# Side-chain preferences at the surface of Drosophila PGRP-SC2

A loop tryptophan, lying beside a helical tyrosine and leucine, marks the site considered here on peptidoglycan-recognition protein SC2 of Drosophila melanogaster. Around it run loops rich in threonine, serine and asparagine.

The target sequence is: VTIISKSEWGGRSATSKTSLANYLSYAVIHHTAGNYCSTKAACITQLQNIQAYHMDSLGWADIGYNFLIGGDGNVYEGRGWNVMGAHATNWNSKSIGISFLGNYNTNTLTSAQITAAKGLLSDAVSRGQIVSGYILYGHRQVGSTECPGTNIWNEIRTWSNWKA

The starting design is a 94-residue minibinder: SKYAARQFDIFLSQMFRARKLPPEKRKAGLRKVLEKARGVVAKMKDEKARKRHARRVEKLIKKLDKMPVGAPGSPLDHIPNGVDEIREEIKRAQ

Predicted complex (target, then binder):
């Protein structure tokens, strides 16, 4: 899958990077719970706002997710490959975090977003970031949260790597 | 140091339990753990790491203090995520 680089969306450099091992057993799906975006320009604005919130308000090293998927169907680089995220407490060192931009209690997934997410996960397997038998969780399964929102939750439970 | 890393493991256990408290007690529970984290960071020998992590703990405290007492779980999750990140950086620096 094509990934829009942090440089292309105008992201700031991480203040530090903690390495993330290859061959992880888990991927965790999120939503940002914020504004939906349906164009590349709007999604770039949301990425910059989320990164600033994570870095400046919370003091995190970077935007928390490894990758994000906009309502425009594009995959955006967050922390990227082999860098530990800040997306699910106690799971950050053993998973990749993938977040859909928007609030998916109300917004719905498009087929383009589903294709992008599945393509990204396939790429994660082929490059050895996660194992082929990886377990897919929604954030709510590993934390005290409603993330990734109702509509993503209903969708990902149909995916073959998802486990209860 | 090994001591700081062990303390942060304990802090994350305590934060996990605090997130399960009744909503009206979660903020105070997390705040108590952040105060402990502040103390441990203040005693770190590496000045660069100490200053970096102290600033991060203070940002987490400031953010938590602005949240309402019954804040929903999603914003509260950002607090222990920040502590988890600090923990992993401390471990990897050893």
């Amino acid at each position: 899958v094509t990934i829009i680089s942090k440089s292309e969306w105008g992201g700031r450099s991480a203040t530090s990077k903690t390495s993330l091992a290859n061959y992880l057993s888990y991927a965790v799906i999120h939503h940002t719970a914020g504004n939906y975006c349906s164009t590349k320009a709007a999604c770039i604005t949301q990425l910059q706002n989320i990164q600033a919130y994570h870095m400046d308000s919370l003091g995190w090293a970077d935007i928390g997710y490894n990758f994000l998927i906009g309502g425009d169907g594009n995959v955006y680089e967050g922390r990227g490959w082999n860098v530990m995220g800040a997306h699910a407490t106690n799971w950050n060192s053993k998973s990749i975090g993938i977040s859909f931009l928007g609030n998916y209690n109300t917004n719905t997934l498009t087929s383009a977003q589903i294709t992008a997410a599945k393509g990204l996960l396939s790429d994660a397997v082929s490059r050895g970031q996660i194992v082929s038998g990886y377990i897919l969780y929604g954030h709510r399964q590993v934390g005290s949260t409603e993330c990734p929102g109702t509509n993503i939750w209903n969708e990902i439970r149909t995916w073959s790597n998802w486990k209860a | 140091s090994k001591y700081a890393a062990r303390q942060f493991d304990i802090f994350l256990s305590q934060m996990f339990r605090a997130r399960k408290l009744p909503p009206e007690k979660r903020k105070a529970g997390l705040r108590k753990v952040l105060e402990k984290a502040r103390g441990v960071v203040a005693k770190m020998k590496d000045e660069k790491a100490r200053k970096r992590h102290a600033r991060r703990v203070e940002k987490l405290i400031k953010k938590l203090d602005k949240m309402p007492v019954g804040a929903p779980g999603s914003p509260l999750d950002h607090i222990p995520n920040g502590v988890d990140e600090i923990r992993e950086e401390i471990k990897r620096a050893q």

All structures and binding outcomes described here come from computation, not measurement. Each step mutates the parent, the best binder so far, and is compared with it. Mutated residues always belong to the binder, and the partners they contact belong to the target.

## Helix 4 and its neighbors

Step 1 combines Arg19His and Asp84Gln. Arg19, on helix 1, grazes target Thr89, Gly143 and Ser144, while Asp84, on helix 4, hydrogen-bonds to Asn92 and the Asn90 backbone. Predicted affinity is essentially unchanged, and the parent stays. His19 rests on Thr89, and Gln84 keeps the Asn92 bond while lying against Met84, so new packing may offset the lost bond.

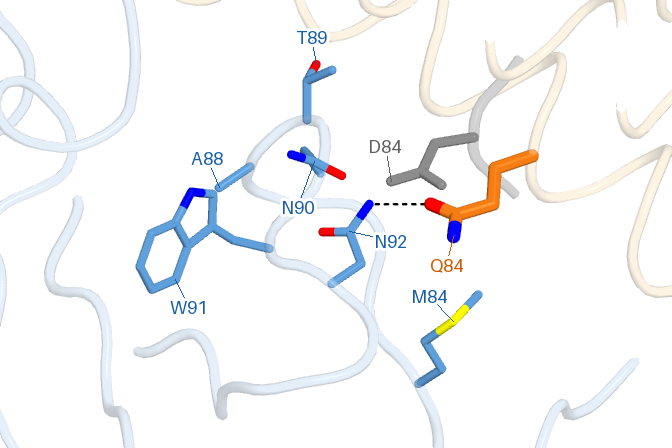
Asp84Gln near target Met84, Asn90 and Asn92, with the old side chain gray, the new one orange and target residues blue. Here and below, any dashes link polar atoms that lie close in one sampled model; the discussion ignores those that don't recur across predictions.

Step 2 makes His78Gly and Asn81Gln on helix 4. His78 lies against target Tyr53, Leu58 and Trp60; Asn81 also meets Trp60 and hydrogen-bonds to Ala88, Thr89 and Asn92. Predicted binding is far weaker. No reliable complex emerges, plausibly because glycine removes packing while the longer glutamine misaligns a polar network.

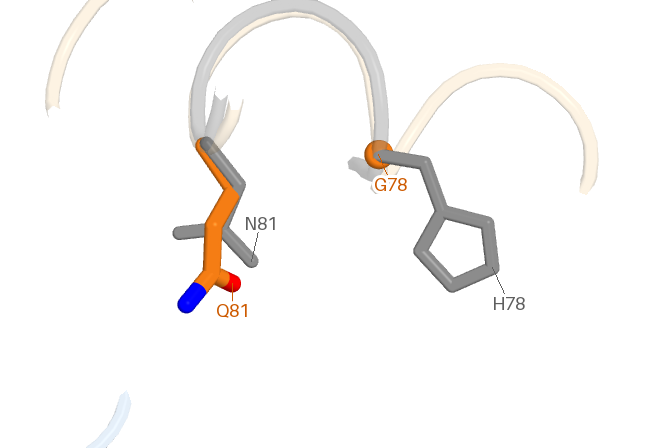
Asn81Gln and His78Gly, with the parent overlaid on the new pose.

Step 3 pairs Ser74Asp, at a residue skimming target Thr145, with His78Lys, at the Trp60 patch. The calculation strongly disfavors the pair. The binder's placement is uncertain, leaving no contacts to explain why.

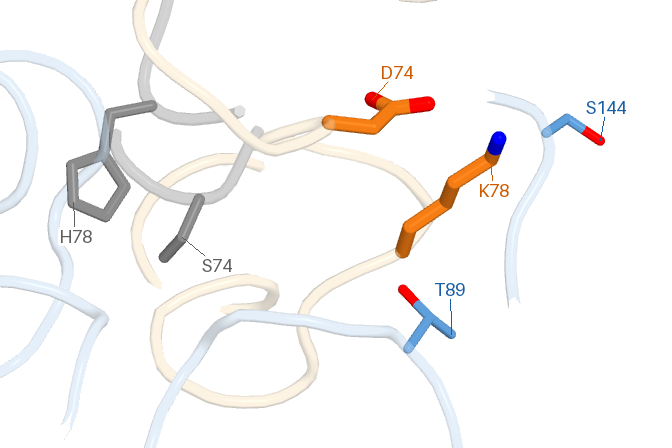
His78Lys and Ser74Asp, with the parent overlaid and target Thr89 and Ser144 drawn.

In step 4, His78Lys accompanies Lys63Ala and Gly73Leu. Lys63, on helix 3, leans on target Tyr53 and Leu58, and Gly73 just reaches Ser144. Predicted affinity is much lower. Again the complex is poorly defined, and blame cannot be apportioned.

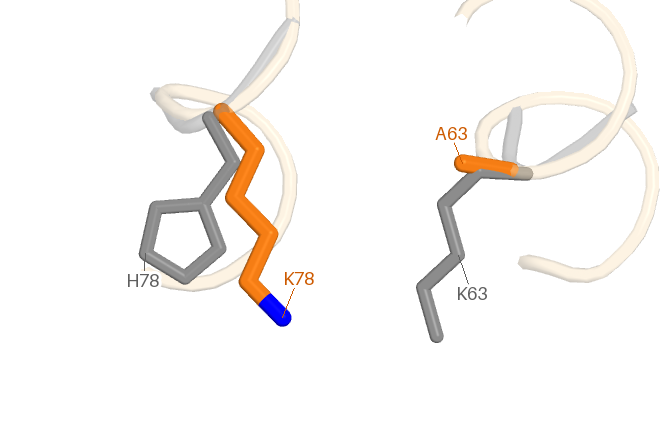
His78Lys and Lys63Ala, with the parent superimposed on the new pose.

Step 5 combines Lys63Ala with Pro80Ala, shortening the lysine over target Tyr53 and Leu58 and replacing a proline that rests on Thr89. Predicted binding is stronger, and this variant becomes the parent. Ala63 only brushes Ser57 and Leu58, Ala80 retains the Thr89 contact, and binder Asp77 gains a hydrogen bond to Thr89. Alanine may suit helix 4 better than proline, although neither mutation is tested alone.

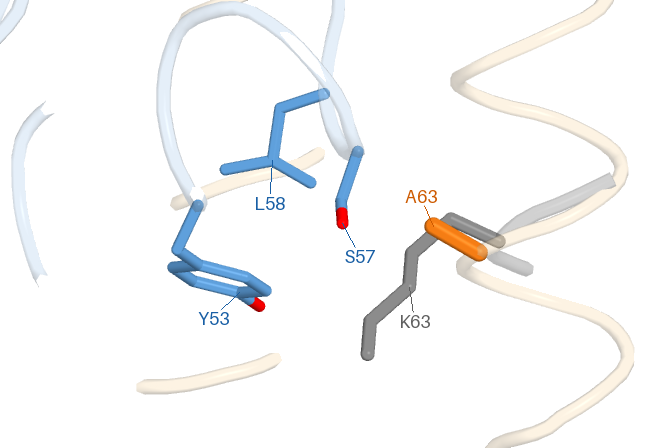
Lys63Ala beside target Tyr53, Ser57 and Leu58.

Step 6 introduces His78Met, Gly82Met and Glu89Asn. His78 now covers target Leu58 and Trp60, Gly82 sits at the edge of Trp60, and Glu89 hydrogen-bonds to Ser16. Predicted affinity is far lower. The model finds no dependable arrangement; one possibility is that methionine needs more room than binder position 82 offers.

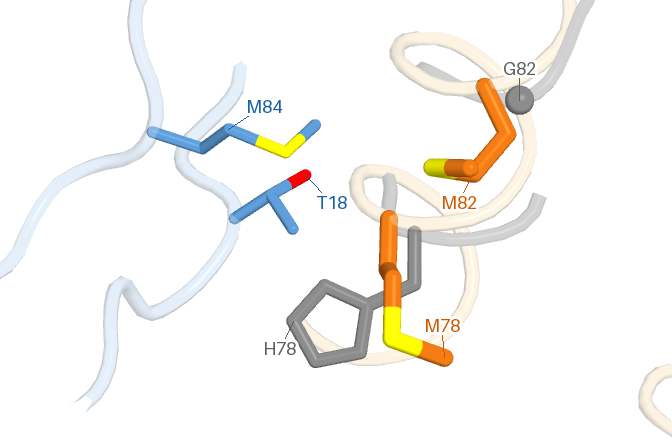
His78Met and Gly82Met, with the parent overlaid and target Thr18 and Met84 drawn.

Step 7 makes Ala63His and Ile79Tyr, both at residues in marginal contact with target Leu58. The variant is heavily disfavored by the calculation. Larger rings might crowd this edge, but no trustworthy pose is available to show it.

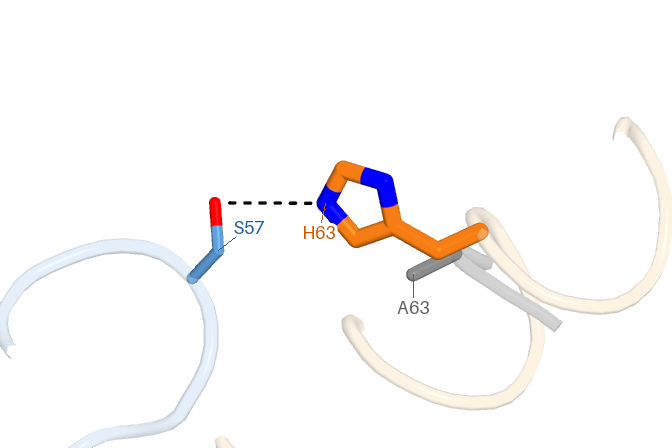
Ala63His near target Ser57, with the parent overlaid on the new pose.

## Helix 3 against target Thr15, Ser16 and Gly59

Step 8 replaces two arginines through Arg52Lys and Arg56Ser. Arg52 hydrogen-bonds to target Thr15 and Ser16, and Arg56 to the Gly59 backbone. Predicted binding is much weaker. Neither replacement keeps those bonds, and helix 4 loses bonds to target Trp60 and Thr89. The reach and hydrogen-bond donors of at least one arginine probably help seat the binder.

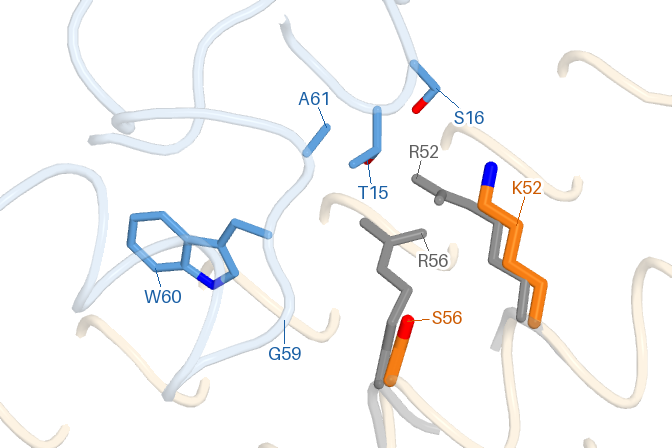
Arg56Ser and Arg52Lys facing target Thr15, Ser16 and Gly59.

Step 9 alters the same arginines with Arg52Lys and Arg56Asn, adding His78Leu over target Leu58 and Trp60. Predicted affinity is far lower. Asn56 preserves the Gly59 bond and Leu78 covers the hydrophobic patch, but the bonds from binder position 52 disappear and contact with target Thr89 thins. Removing both arginines is again a plausible cause.

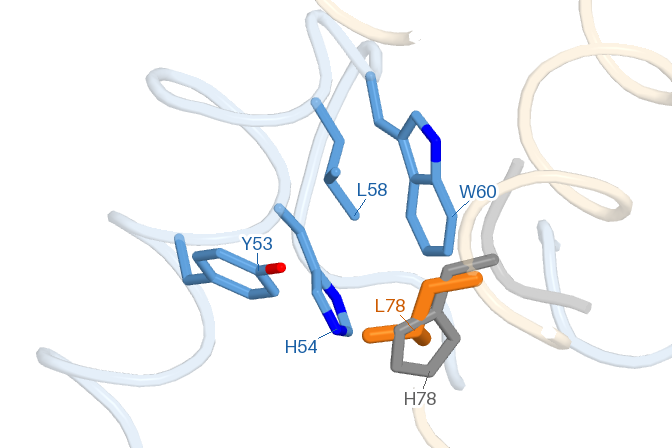
His78Leu among target Tyr53, Leu58 and Trp60.

Step 10 joins Arg52Lys to Ser74Asp and Ala80Leu. In the parent, Arg52 bonds to target Thr15 and Ser16, Ser74 bonds to Thr145, and Ala80 touches Thr89. The calculation slightly favors this variant, which becomes the parent. Lys52 and Leu80 make only faint contact, while Asp74 keeps the Thr145 bond. On helix 1, Phe16 settles against target Thr89 and Asn90, and Arg19 bonds to the Ser144 backbone, perhaps compensating. Arg52 thus appears dispensable here, with Arg56 still present.

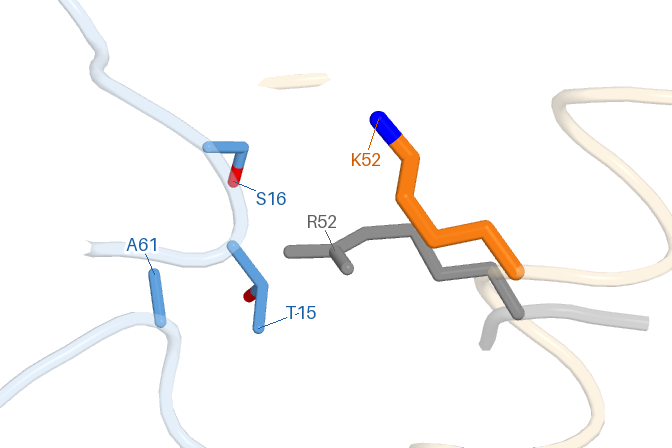
Arg52Lys near target Thr15, Ser16 and Ala61.

## The target loops carrying Ala61, Arg79 and Thr89

Step 11 tests Lys52Leu and Glu85Val. Lys52 scarcely reaches target Ser16, whereas Glu85, on helix 4, forms a salt bridge with Arg79 and bonds to the Ala61 backbone. Predicted binding is far weaker. Leu52 finds no stable partner, and Val85 merely packs against Ala86. Loss of the carboxylate, whose interactions valine cannot reproduce, is the likelier cause.

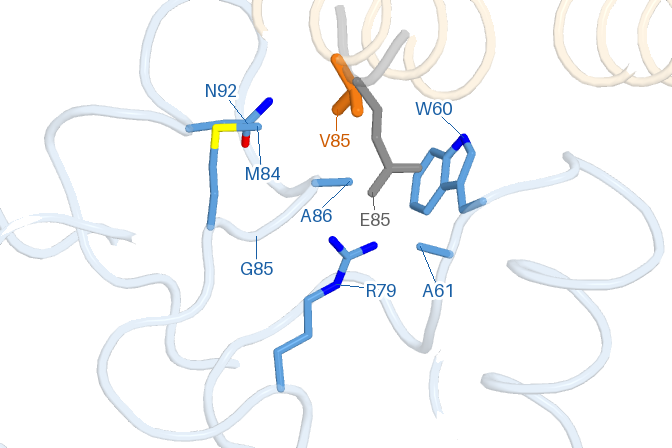
Glu85Val amid target Ala61, Arg79 and Ala86.

Step 12 makes Phe16Glu and Asn81Ala. Phe16 lies on target Thr89 and Asn90, and Asn81 bonds to Thr89 and Asn92 while touching Trp60 and Ala86. Predicted affinity is lower. Glu16 hydrogen-bonds to Asn90, but Ala81 retains only the Trp60 contact, suggesting a cost for removing an amide that can both donate and accept hydrogen bonds.

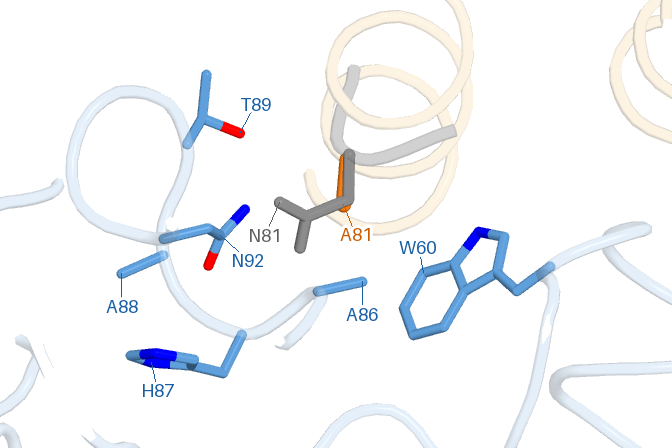
Asn81Ala beside target Trp60, Ala86, Thr89 and Asn92.

## The Trp60 patch and the interface rim

Step 13 combines Arg19Lys and His78Leu. Arg19 bonds to the target Ser144 backbone; His78 covers Tyr53, Leu58 and Trp60 and hydrogen-bonds to Tyr53. Predicted binding is about the same, so the parent is retained. Lys19 loses its bond, while Leu78 preserves the packing and a bond from its own backbone to Trp60. The histidine ring seems unnecessary in this setting.

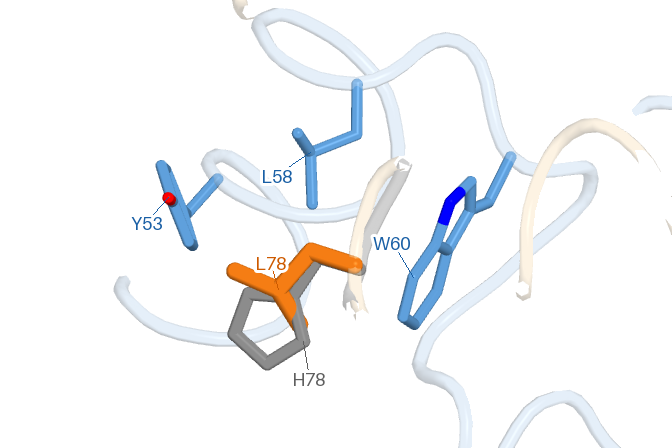
His78Leu against target Tyr53, Leu58 and Trp60.

Step 14 pairs Phe16Glu, at target Thr89 and Asn90, with His78Pro, on the Trp60 patch. The calculation shows no clear preference, and the parent stays. Glu16 bonds to Asn90, and Pro78 still covers Leu58 and Trp60. Because Phe16Glu is tolerated here, Asn81Ala becomes the more probable source of the loss in step 12.

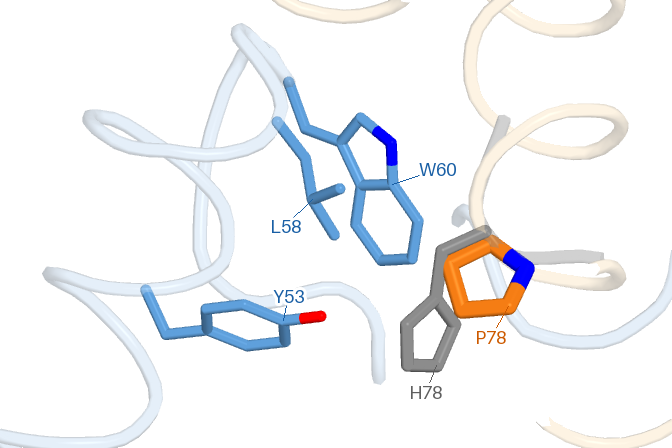
His78Pro beside target Tyr53, Leu58 and Trp60.

Step 15 introduces Asp74His and Glu85Trp, replacing one acid bonded to target Thr145 and another engaging Ala61 and Arg79. Predicted affinity is much lower. His74 shifts to Thr32, Ala33 and Cys147, and Trp85 lies on Trp60 and Ala61 without the salt bridge. As with valine, nonpolar contact appears a poor substitute for the charge of Glu85.

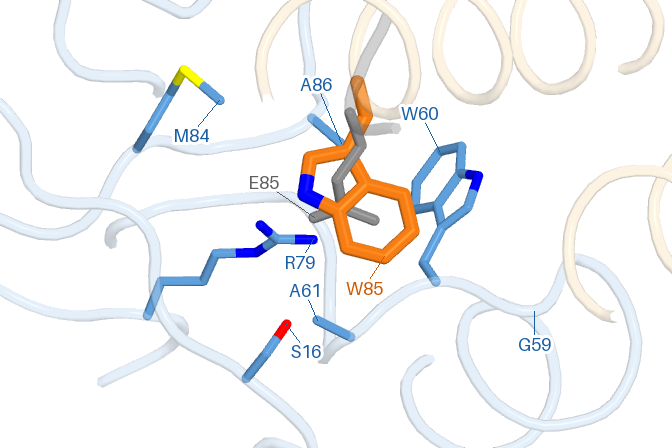
Glu85Trp near target Trp60, Ala61 and Arg79.

Step 16 makes Asp74Ser and Arg92Ala at opposite ends of helix 4, where Asp74 bonds to target Thr145 and Arg92 rests on Thr18. Predicted affinity hardly moves, and neither mutation is kept. Ser74 has no persistent partner and Ala92 only grazes Thr18, so these peripheral contacts probably contribute little.

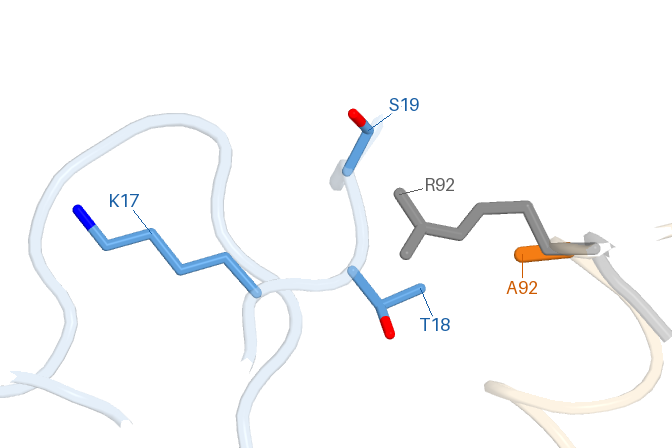
Arg92Ala alongside target Lys17, Thr18 and Ser19.

Step 17 combines Lys59Ser, Leu60Phe and His78Glu. Binder Lys59 lies on target Gly59, binder Leu60 skims target Leu58 and Trp60, and His78 occupies its usual patch. The calculation strongly disfavors the set. Ser59 makes only light contact, Phe60 meets Leu58 and Gly59, and Glu78 bonds to Tyr53 while covering Leu58 and Trp60. Burying a carboxylate there may be costly, but the other mutations could also be responsible.

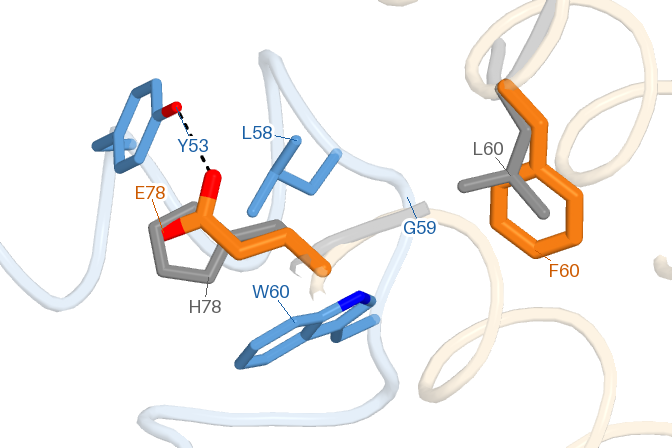
His78Glu and Leu60Phe around target Tyr53, Leu58, Gly59 and Trp60.

Step 18 pairs His78Lys, over target Tyr53, Leu58 and Trp60, with Arg92Ala, at Thr18. Predicted binding is stronger, and both mutations are kept. Lys78 maintains the packing and its backbone bond to Trp60, Ala92 brushes Thr18, and binder Arg56 gains a bond to target Thr15. Step 16 hints that the lysine matters more, its methylene chain perhaps covering the patch while the charge stays solvated. Yet His78Lys also occurs in the strongly disfavored steps 3 and 4, so any benefit depends on the surrounding sequence in a way the contacts do not explain.

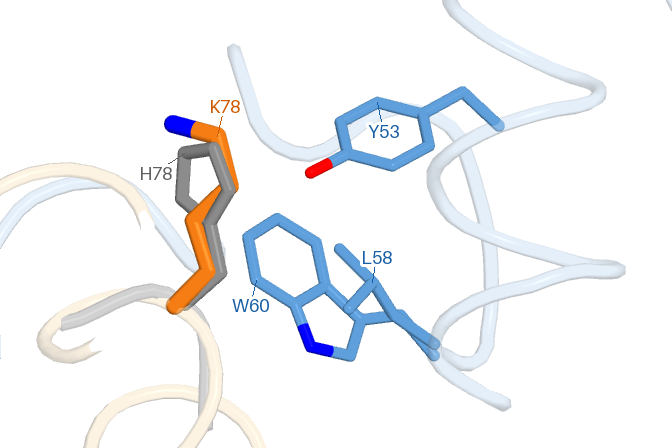
His78Lys against target Tyr53, Leu58 and Trp60.

## The interface as a whole

The best design is that of step 18, with predicted affinity far higher than the start. It carries Arg52Lys, Lys63Ala, Ser74Asp, His78Lys, Pro80Leu and Arg92Ala, accumulated through steps 5, 10 and 18.

Its sequence is: SKYAARQFDIFLSQMFRARKLPPEKRKAGLRKVLEKARGVVAKMKDEKARKKHARRVEKLIKALDKMPVGAPGDPLDKILNGVDEIREEIKAAQ

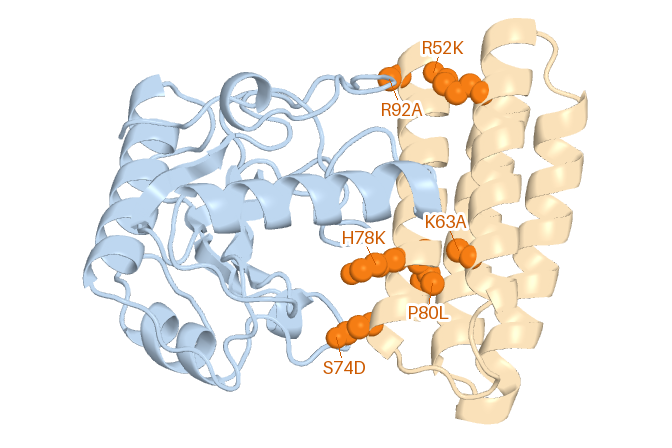
The final complex, with the target pale blue, the binder pale orange and side chains that differ from the start as orange spheres.

Because every step changes several residues, individual preferences remain inferences. The predictions favor an interface carried by helix 4, with glutamate at binder position 85 to engage target Arg79 and Ala61, and asparagine at 81 to bond with Thr89 and Asn92. At position 78 they favor a side chain able to cover target Leu58 and Trp60: lysine appears in the best design, while histidine, leucine and proline serve in suitable backgrounds. Binder Arg56 seems to support this core from helix 3, whereas positions 16, 19, 74 and 92 are more forgiving.

The calculation disfavors variants that make binder position 85 hydrophobic, shorten or lengthen Asn81, or remove both Arg52 and Arg56. Less certainly, it argues against glycine or an acid at 78, and against added bulk at binder positions 60, 63, 79 and 82, around the target's leucine and tryptophan.